Mutational analysis of a minibinder against an Enterococcus YdhG-like protein

The target was a YdhG-like domain-containing protein from Enterococcus.

Target sequence: MDSLYHELTQIIEEELQEKGQVYTIGKFTGLGWLFPAEVAGVPKVSLKQYEKTVNLYFFPKENGEPLFPKYESVFKKSNMGKSCLRLKNLNAEKIAAIRALLKKV

Starting binder sequence: GDEDEEEEQEEDEFIMPVIYELIAEAKDMAKGGINPETAIKRAIKKMEKKMDPKKLKKLFGSPSFFKLIKFVEYLLLQ

Structure prediction before any mutation:
């Protein structure tokens, strides 16, 4: 579980060219990547470790359309919310999808 | 009880998508020339039409949610 969290953190940092920061919004505390300083405090990606999953929170869109539905063949539907991926493991297909999705945040 | 950890994840999974959808919708409207305050109000109305009223009432009754909305409004006015 710790290796999954660290691997995801590294992937996000590589794609966004930014280090994650601990941030709090309401009762949520997790690792976050925020929009540029002129919009500070507005998250574009959040990552949080839970007991059985690591959750990636973001809402990638392209041309005004949400992208998550296009990736249902890569992730199980039961592990996808509208802006949440619940992850227990990674493989090459999931990593490629996550990298593609991160380019559209 | 023993559900404290499960309650945190369930609450996060309910709240975080609402936050991300709200920000994304407001940002799209602001890009289209709508002022940020109006964009936030419209995004909230869209969510009220799509979500379970009981869950929304619980969320909107939270003092931390109102602080979040004011914070997002402030950021969009920058």
């Amino acid at each position: 579980m710790d290796s999954l969290y660290h691997e995801l953190t590294q992937i996000i940092e590589e794609e966004l060219q930014e280090k994650g920061q601990v941030y709090t919004i309401g009762k949520f505390t997790g690792l976050g990547w925020l929009f540029p300083a002129e919009v500070a405090g507005v998250p574009k990606v959040s990552l949080k470790q839970y007991e059985k999953t690591v959750n990636l929170y973001f809402f990638p869109k392209e041309n005004g359309e949400p992208l998550f539905p296009k990736y249902e063949s890569v992730f199980k539907k039961s592990n996808m919310g509208k802006s949440c991926l619940r992850l227990k493991n990674l493989n090459a297909e999931k990593i490629a999808a996550i990298r593609a999705l991160l380019k559209k945040v | 009880g023993d559900e404290d950890e499960e309650e945190e994840q369930e609450e996060d999974e309910f709240i975080m998508p609402v936050i991300y959808e709200l920000i994304a919708e407001a940002k799209d409207m602001a890009k289209g020339g709508i002022n940020p305050e109006t964009a936030i109000k419209r995004a909230i109305k869209k969510m009220e039409k799509k979500m379970d009223p009981k869950k929304l009432k619980k969320l909107f009754g939270s003092p931390s949610f109102f602080k979040l909305i004011k914070f997002v409004e402030y950021l969009l006015l920058q």

All structures and binding effects described here were computed, and none was measured in an experiment.

Candidate 1. Mutating the binder's Glu21 to Lys, Ile23 to Leu and Gln78 to Arg left predicted affinity about unchanged. In helix 1, Lys21 gave up the glutamate's contact with target Phe59, while Leu23, an isomer of isoleucine, still lay against target Val42 and Pro43. Terminal residue 78 had no lasting partner in either form. The starting design remained the running best.

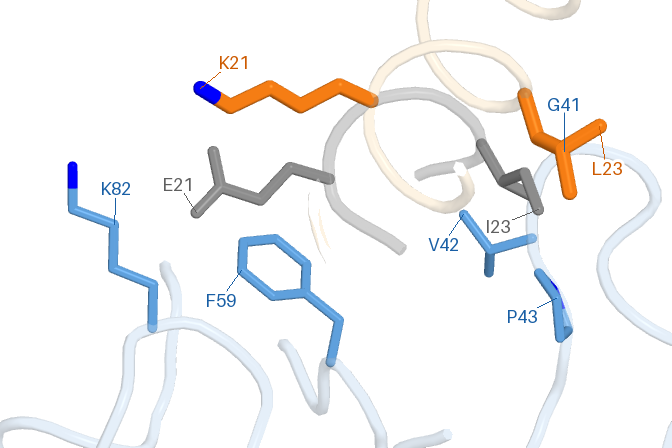
Ile23 to Leu and Glu21 to Lys near target Val42, Pro43, Phe59 and Lys82, with old side chains in gray, new ones in orange and target residues in blue. Throughout, dashed lines are the polar contacts of just the one model drawn; the text counts only contacts that most of the models share.

Candidate 2. Glu5 to His, Ser64 to Met and Leu68 to His were together predicted to be tolerated. His5 removed a like-charge pairing with target Glu51. In helix 4, Met64 reached target Gly26 and Lys27, and His68 kept the leucine's contact with target Ile25. With no net advantage, the mutations were dropped.

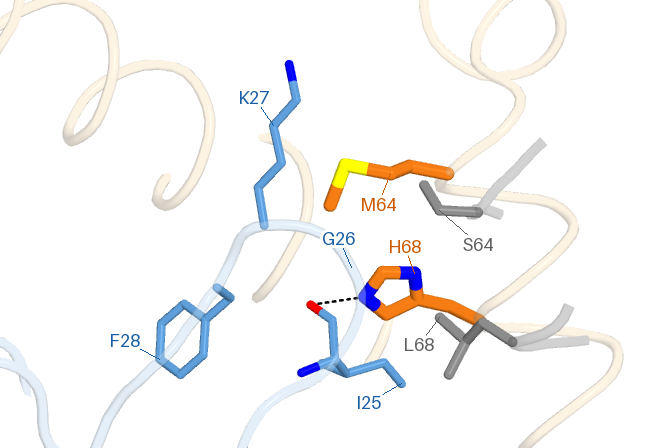
Leu68 to His and Ser64 to Met beside target Ile25, Gly26, Lys27 and Phe28.

Candidate 3. Gln9 to Arg, Asp12 to Trp and Glu13 to Gln, all in helix 1, gave a far poorer predicted binder, which could not be placed reliably. Gln9 had hydrogen-bonded to target Thr53. Asp12 had formed a salt bridge with target Lys48 and a hydrogen bond with target Tyr50, and Glu13 a salt bridge with target Arg86. Removing acids from this basic patch was a plausible cause, though no mutation was isolated.

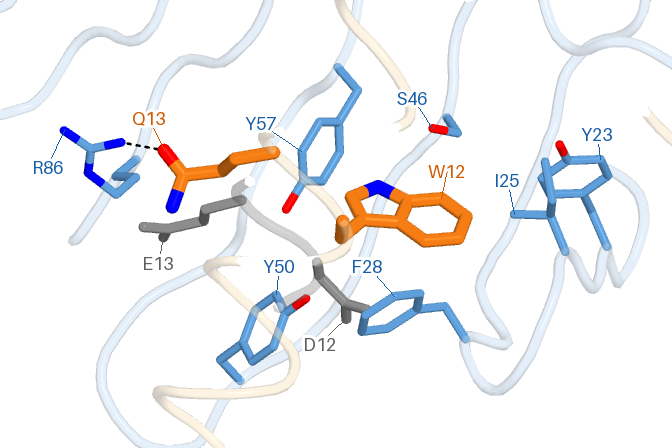
Asp12 to Trp and Glu13 to Gln with target Phe28, Tyr50, Tyr57 and Arg86.

Candidate 4. Gln9 to Arg, Glu21 to Leu and Asp28 to Ala were expected to reduce affinity. The original residues had contacted target Tyr50 and Thr53, Phe59, and Lys61, respectively. Alanine could not replace Asp28's salt bridge to that lysine, which may have mattered, but the modelled complex was too uncertain to tell.

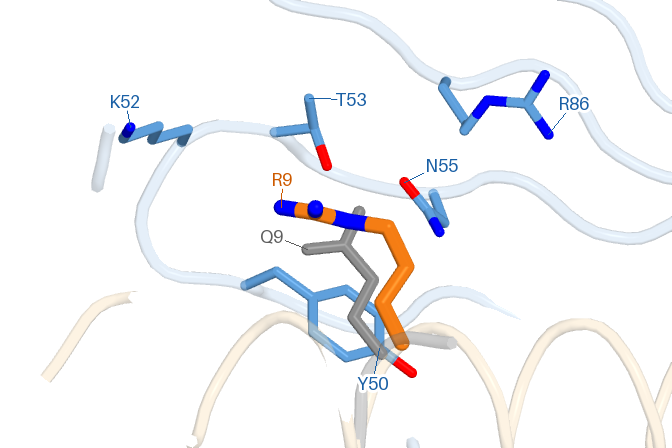
Gln9 to Arg near target Tyr50, Thr53, Asn55 and Arg86.

Candidate 5. With Glu11 to Asp, Ala24 to Thr and Leu75 to Gln, predicted affinity was much the same. Residue 11 made no stable contact, and Thr24 lost the alanine's contact with target Phe59. Polar Gln75, in helix 4, left target Val39, Ala40 and Val42 for Glu38. A new salt bridge from binder Glu21 to target Lys82 may have offset these losses. The running best was unchanged.

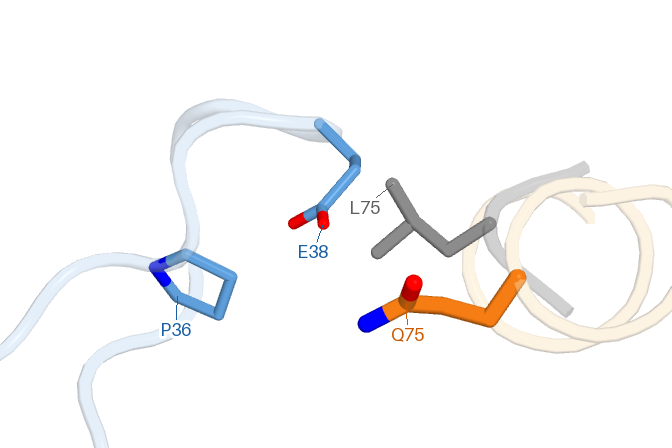
Leu75 to Gln near target Pro36 and Glu38, with the old binder laid onto the new pose.

Candidate 6. Gln9 to Glu, Ala24 to Leu and Asp28 to Gln were predicted to diminish binding sharply. No dependable pose emerged. Leucine may have been too large for the alanine's place against target Phe59, and neutral Gln28 could not form a salt bridge with target Lys61. The effect of a new charge beside target Tyr50 could not be separated from these changes.

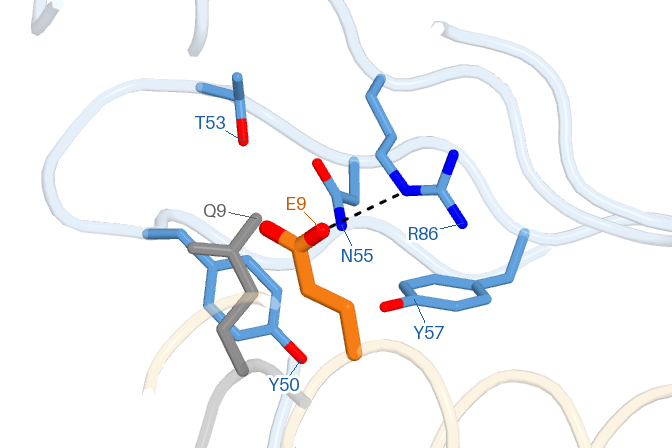
Gln9 to Glu near target Tyr50, Thr53, Asn55 and Arg86.

Candidate 7. The single mutation Tyr20 to Leu was predicted to boost binding. Midway along helix 1, the tyrosine had touched target Pro43 through Val45, Tyr57 and Phe58, and hydrogen-bonded to target Ser46. Leucine gave up the hydrogen bonding, kept the aromatic partners and added target Ser83. Meanwhile, binder Leu68 and Phe71 reached target Val42, and binder Tyr74 reached target Val39, suggesting that the smaller side chain let helix 4 settle closer. This became the running best.

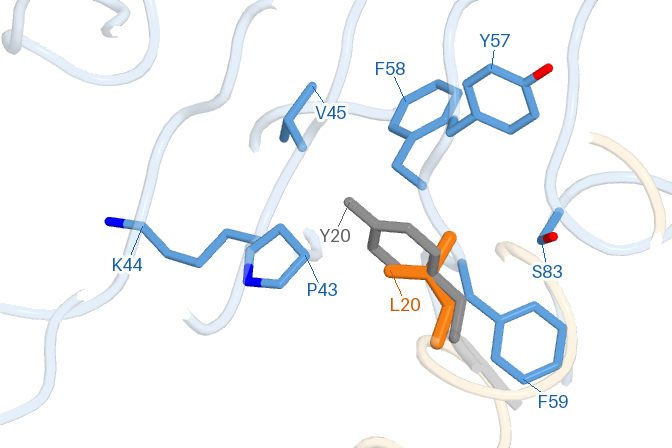
Tyr20 to Leu among target Pro43, Lys44, Val45, Tyr57, Phe58 and Ser83.

Candidate 8. Predicted affinity was far lower with Leu68 to Trp. The leucine had rested against target Ile25 and Val42, whereas the variant had no trustworthy placement. Since histidine had been accepted here in candidate 2, the likely problem was the size of tryptophan's fused rings.

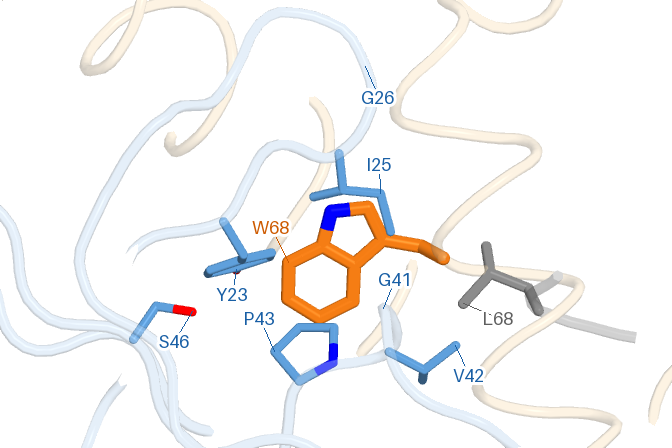
Leu68 to Trp near target Ile25, Val42 and Pro43, with the variant laid onto the earlier design's pose.

Candidate 9. Asp12 to Thr, Ile15 to Met and Glu21 to Asp were predicted to be highly damaging, and the binding mode was left unresolved. Ile15 had lacked a steady partner, and Glu21 had only grazed target Phe59 and Lys82. Suspicion therefore fell on the loss of Asp12, which had lain against target Phe28 and Tyr50 and paired with target Lys48. Short, neutral threonine could not supply that charge.

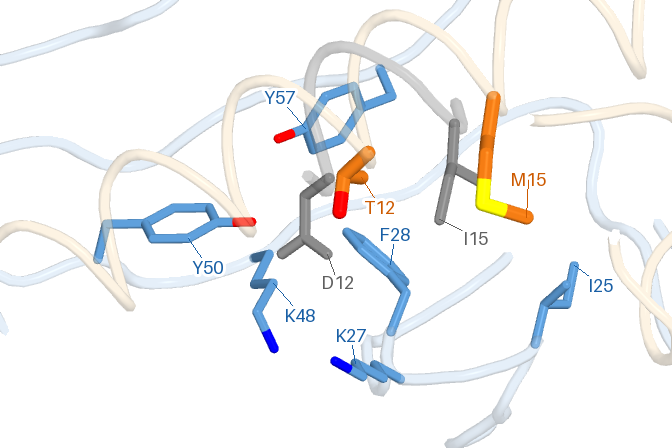
Asp12 to Thr and Ile15 to Met near target Phe28, Lys48 and Tyr50.

Candidate 10. Glu8 to Tyr alone produced a much poorer predicted binder. It replaced a helix 1 salt bridge to target Lys48 with a bulky, neutral ring. Without a credible model of the complex, this candidate could not distinguish the lost charge from a poor fit of the ring.

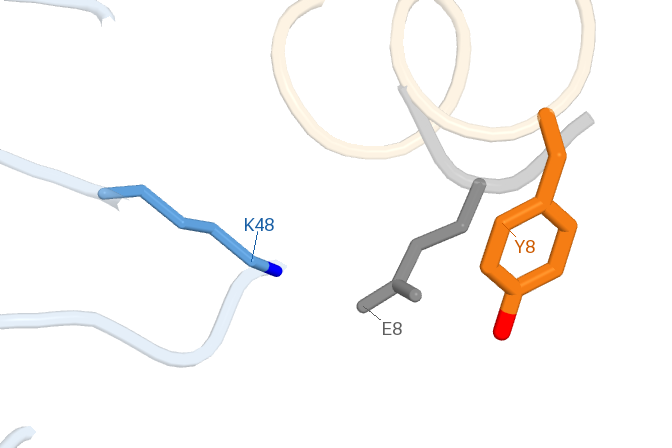
Glu8 to Tyr beside target Lys48, with the variant laid onto the earlier design's pose.

Candidate 11. Asp2 to Asn, Glu13 to Thr and Tyr74 to Glu were expected to reduce affinity greatly, and their new contacts could not be established. Asp2, in the opening loop, had merely been near the like-charged target Glu51. Glu13 had bonded to target Asn55 and Arg86, while Tyr74 had covered target Glu38 and Val39. Either the lost salt bridge to that arginine or an acid placed near target Glu38 could have contributed.

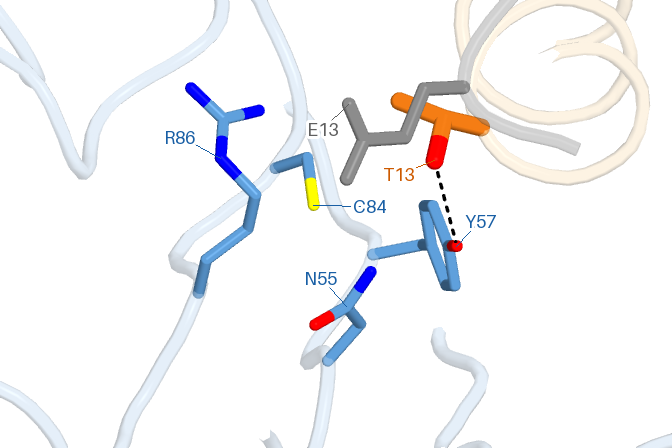
Glu13 to Thr near target Asn55, Tyr57, Cys84 and Arg86.

Candidate 12. Glu5 to Arg, Glu8 to Lys and Leu68 to Ile had little net effect on predicted binding. Arg5 lost contact with target Glu51, and Ile68 only brushed target Ile25 and Val42. Lys8 brought a like charge near target Lys48 but hydrogen-bonded to the backbone of target Lys27. The Glu8 salt bridge thus appeared dispensable in this combination, so its loss probably did not fully explain candidate 10. The mutations were not kept.

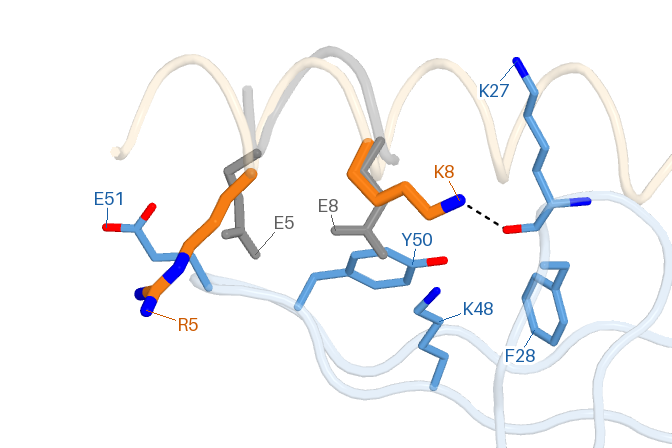
Glu8 to Lys and Glu5 to Arg near target Lys27, Lys48, Tyr50 and Glu51.

Candidate 13. Ala24 to Ser, Lys27 to Gln and Phe71 to Ser gave a far better predicted binder. Ser24 retained contact with target Phe59 and added a hydrogen bond to target Lys61, while Gln27 came into slight contact with target Phe35. In helix 4, Phe71 had lain across target Val39, Ala40 and Val42, whereas Ser71 hydrogen-bonded to the backbone of target Val39 and Ala40. Small hydroxyl side chains seemed to suit both close approaches, although their shares were unknown. All three mutations entered the running best.

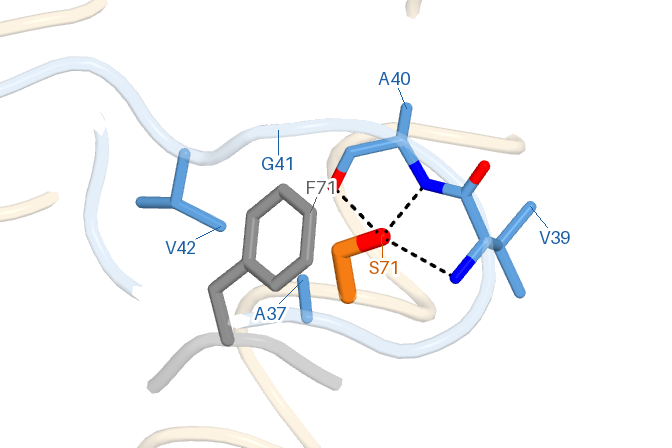
Phe71 to Ser beside target Val39, Ala40, Gly41 and Val42.

Candidate 14. Glu3 to Met, Pro17 to Asp and Ile69 to Val were expected to enhance affinity. Residues 3 and 69 had no stable target contact before or after. Asp17 exchanged the proline's contact with target Tyr57 for a hydrogen bond to target Ser83, and removing a mid-helix proline may also have steadied helix 1. Binder Glu5 and Glu8 gained contact with target Tyr50, though Glu13 lost its hydrogen bond to target Asn55. The set was carried forward as the running best.

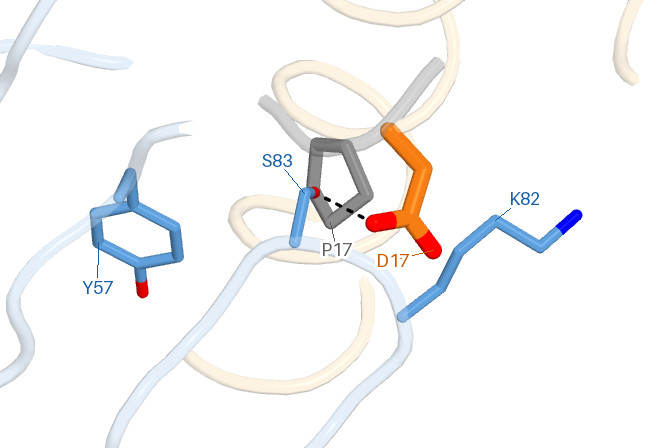
Pro17 to Asp near target Tyr57, Lys82 and Ser83.

Candidate 15. Predicted affinity was lower after Glu8 to Arg, Gln27 to Met and Leu75 to Ala. Arg8 lost the glutamate's contacts with target Lys48 and Tyr50. Met27 settled against target Phe35, but the short Ala75 no longer reached that ring. Because lysine at 8 and glutamine at 75 had each been accepted in other combinations, neither loss could be singled out.

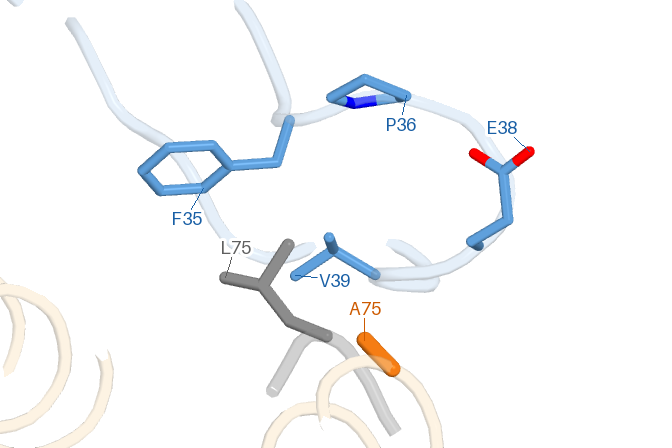
Leu75 to Ala near target Phe35, Pro36, Glu38 and Val39.

Candidate 16. Glu5 to Pro was predicted to be neutral and was not adopted. The glutamate had touched target Tyr50 and hydrogen-bonded to the backbone of target Glu51, at the cost of bringing like charges together. Proline, often accommodated near the start of a helix, barely reached target Glu51, so it may have removed favorable and unfavorable interactions alike.

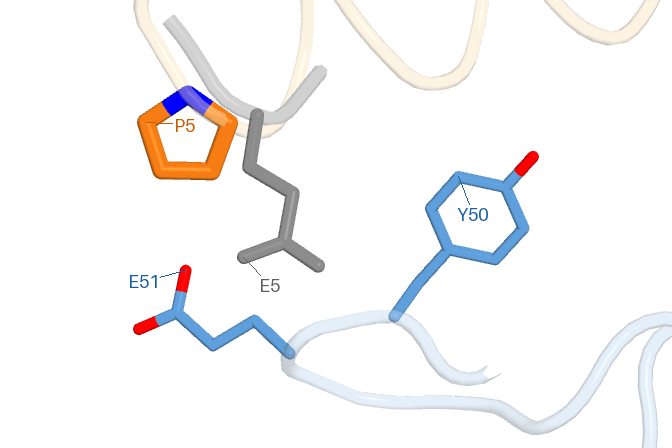
Glu5 to Pro beside target Tyr50 and Glu51.

Candidate 17. Glu11 to Tyr made no appreciable difference to predicted affinity. Where the glutamate had skimmed target Lys27, tyrosine lay against it and hydrogen-bonded to its backbone. However, binder Ile15 moved from target Phe28 to Ile25, and binder Glu8 left target Tyr50. Gains and losses apparently balanced, and the running best stood.

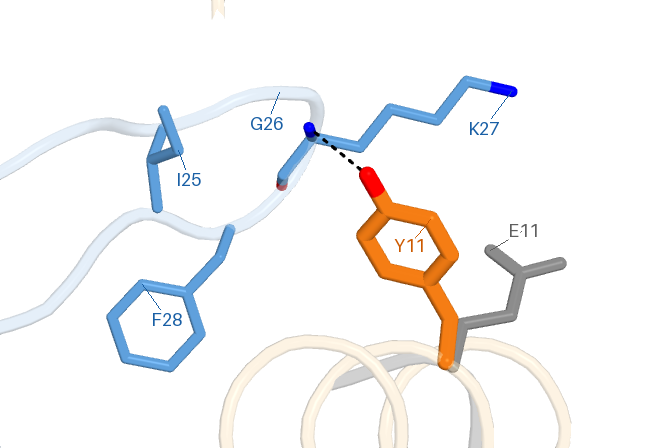
Glu11 to Tyr near target Ile25, Gly26, Lys27 and Phe28.

Candidate 18. Gln9 to Arg, Gln27 to Lys and Leu68 to Phe were predicted to be tolerated, without displacing the running best. Arg9 stayed against target Tyr50 despite the nearby positive charge of target Arg86, making it a less likely culprit in candidates 3 and 4. Lys27, like the glutamine, scarcely met target Phe35. Phe68 kept target Ile25 and traded target Val42 for Pro43, consistent with room for a single ring.

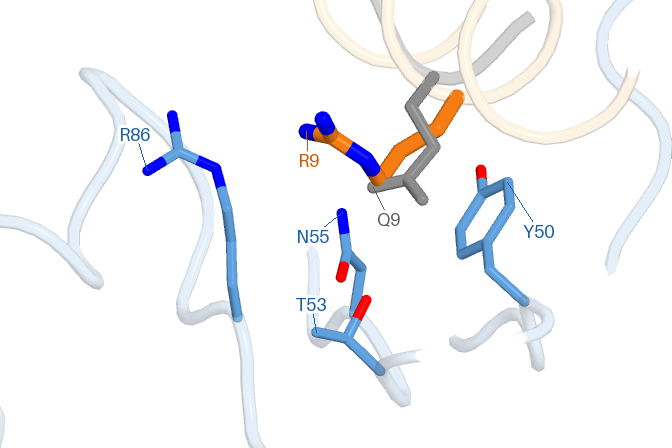
Gln9 to Arg with target Tyr50, Thr53, Asn55 and Arg86.

Candidate 19. Ser24 to Leu, Ser71 to Thr and Tyr74 to Phe were predicted to diminish binding greatly. The binder shifted on the target. Leu24 lost target Phe59 and Lys61 and met target Pro66 instead. Thr71 bonded to the backbone of target Val42 rather than Ala40, and Phe74 moved from target Ala37 and Glu38 to Pro36 and Lys44. As in candidate 6, crowding by Leu24 was a plausible but unisolated cause.

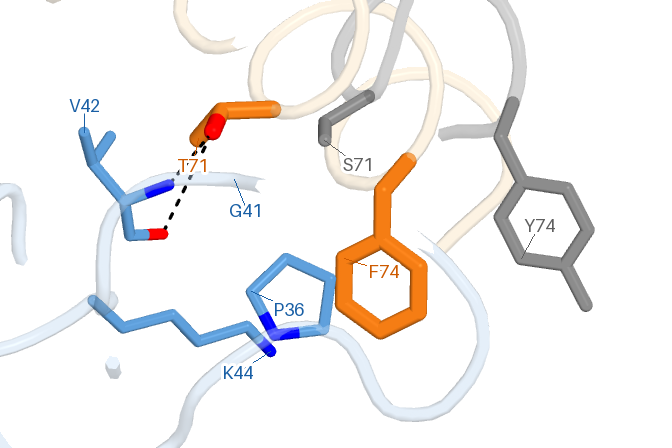
Ser71 to Thr and Tyr74 to Phe near target Pro36, Val42 and Lys44, with the old binder laid onto the new pose.

Candidate 14 was the best design overall, with a confidently modelled interface and far higher predicted affinity than the start. It carried Glu3 to Met, Pro17 to Asp, Tyr20 to Leu, Ala24 to Ser, Lys27 to Gln, Ile69 to Val and Phe71 to Ser.

Final binder sequence: GDMDEEEEQEEDEFIMDVILELISEAQDMAKGGINPETAIKRAIKKMEKKMDPKKLKKLFGSPSFFKLVKSVEYLLLQ

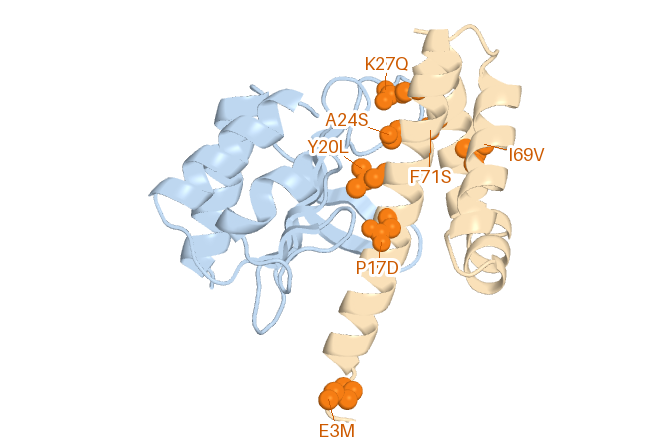
The final complex, with the target in pale blue, the binder in pale orange and side chains that differ from the start as orange spheres.

The predictions favored a helix 1 that presented acids to the target's basic residues: Asp12 to Lys48, Glu13 to Arg86 and Asp28 to Lys61. Every candidate that replaced one of these was a poorer predicted binder, although always alongside other mutations. Between them, the preferred design had Met16 against target Phe28 and Tyr57, Asp17 bonded to target Ser83, leucine rather than tyrosine at 20 against target Tyr57 and Phe58, and a small serine at 24 by target Phe59 and Lys61.

In helix 4, the predictions favored a medium-sized side chain at 68 against target Ile25 and Val42, a serine at 71 bonded to the backbone of target Ala40, and retention of Tyr74 and Leu75 along the target's Phe35 to Glu38 loop. Binder positions 5 and 11 were permissive. Tyrosine at 8 and tryptophan at 68 were the clearest choices to avoid, each predicted to be highly damaging alone, while the case against leucine at 24 rested on combinations.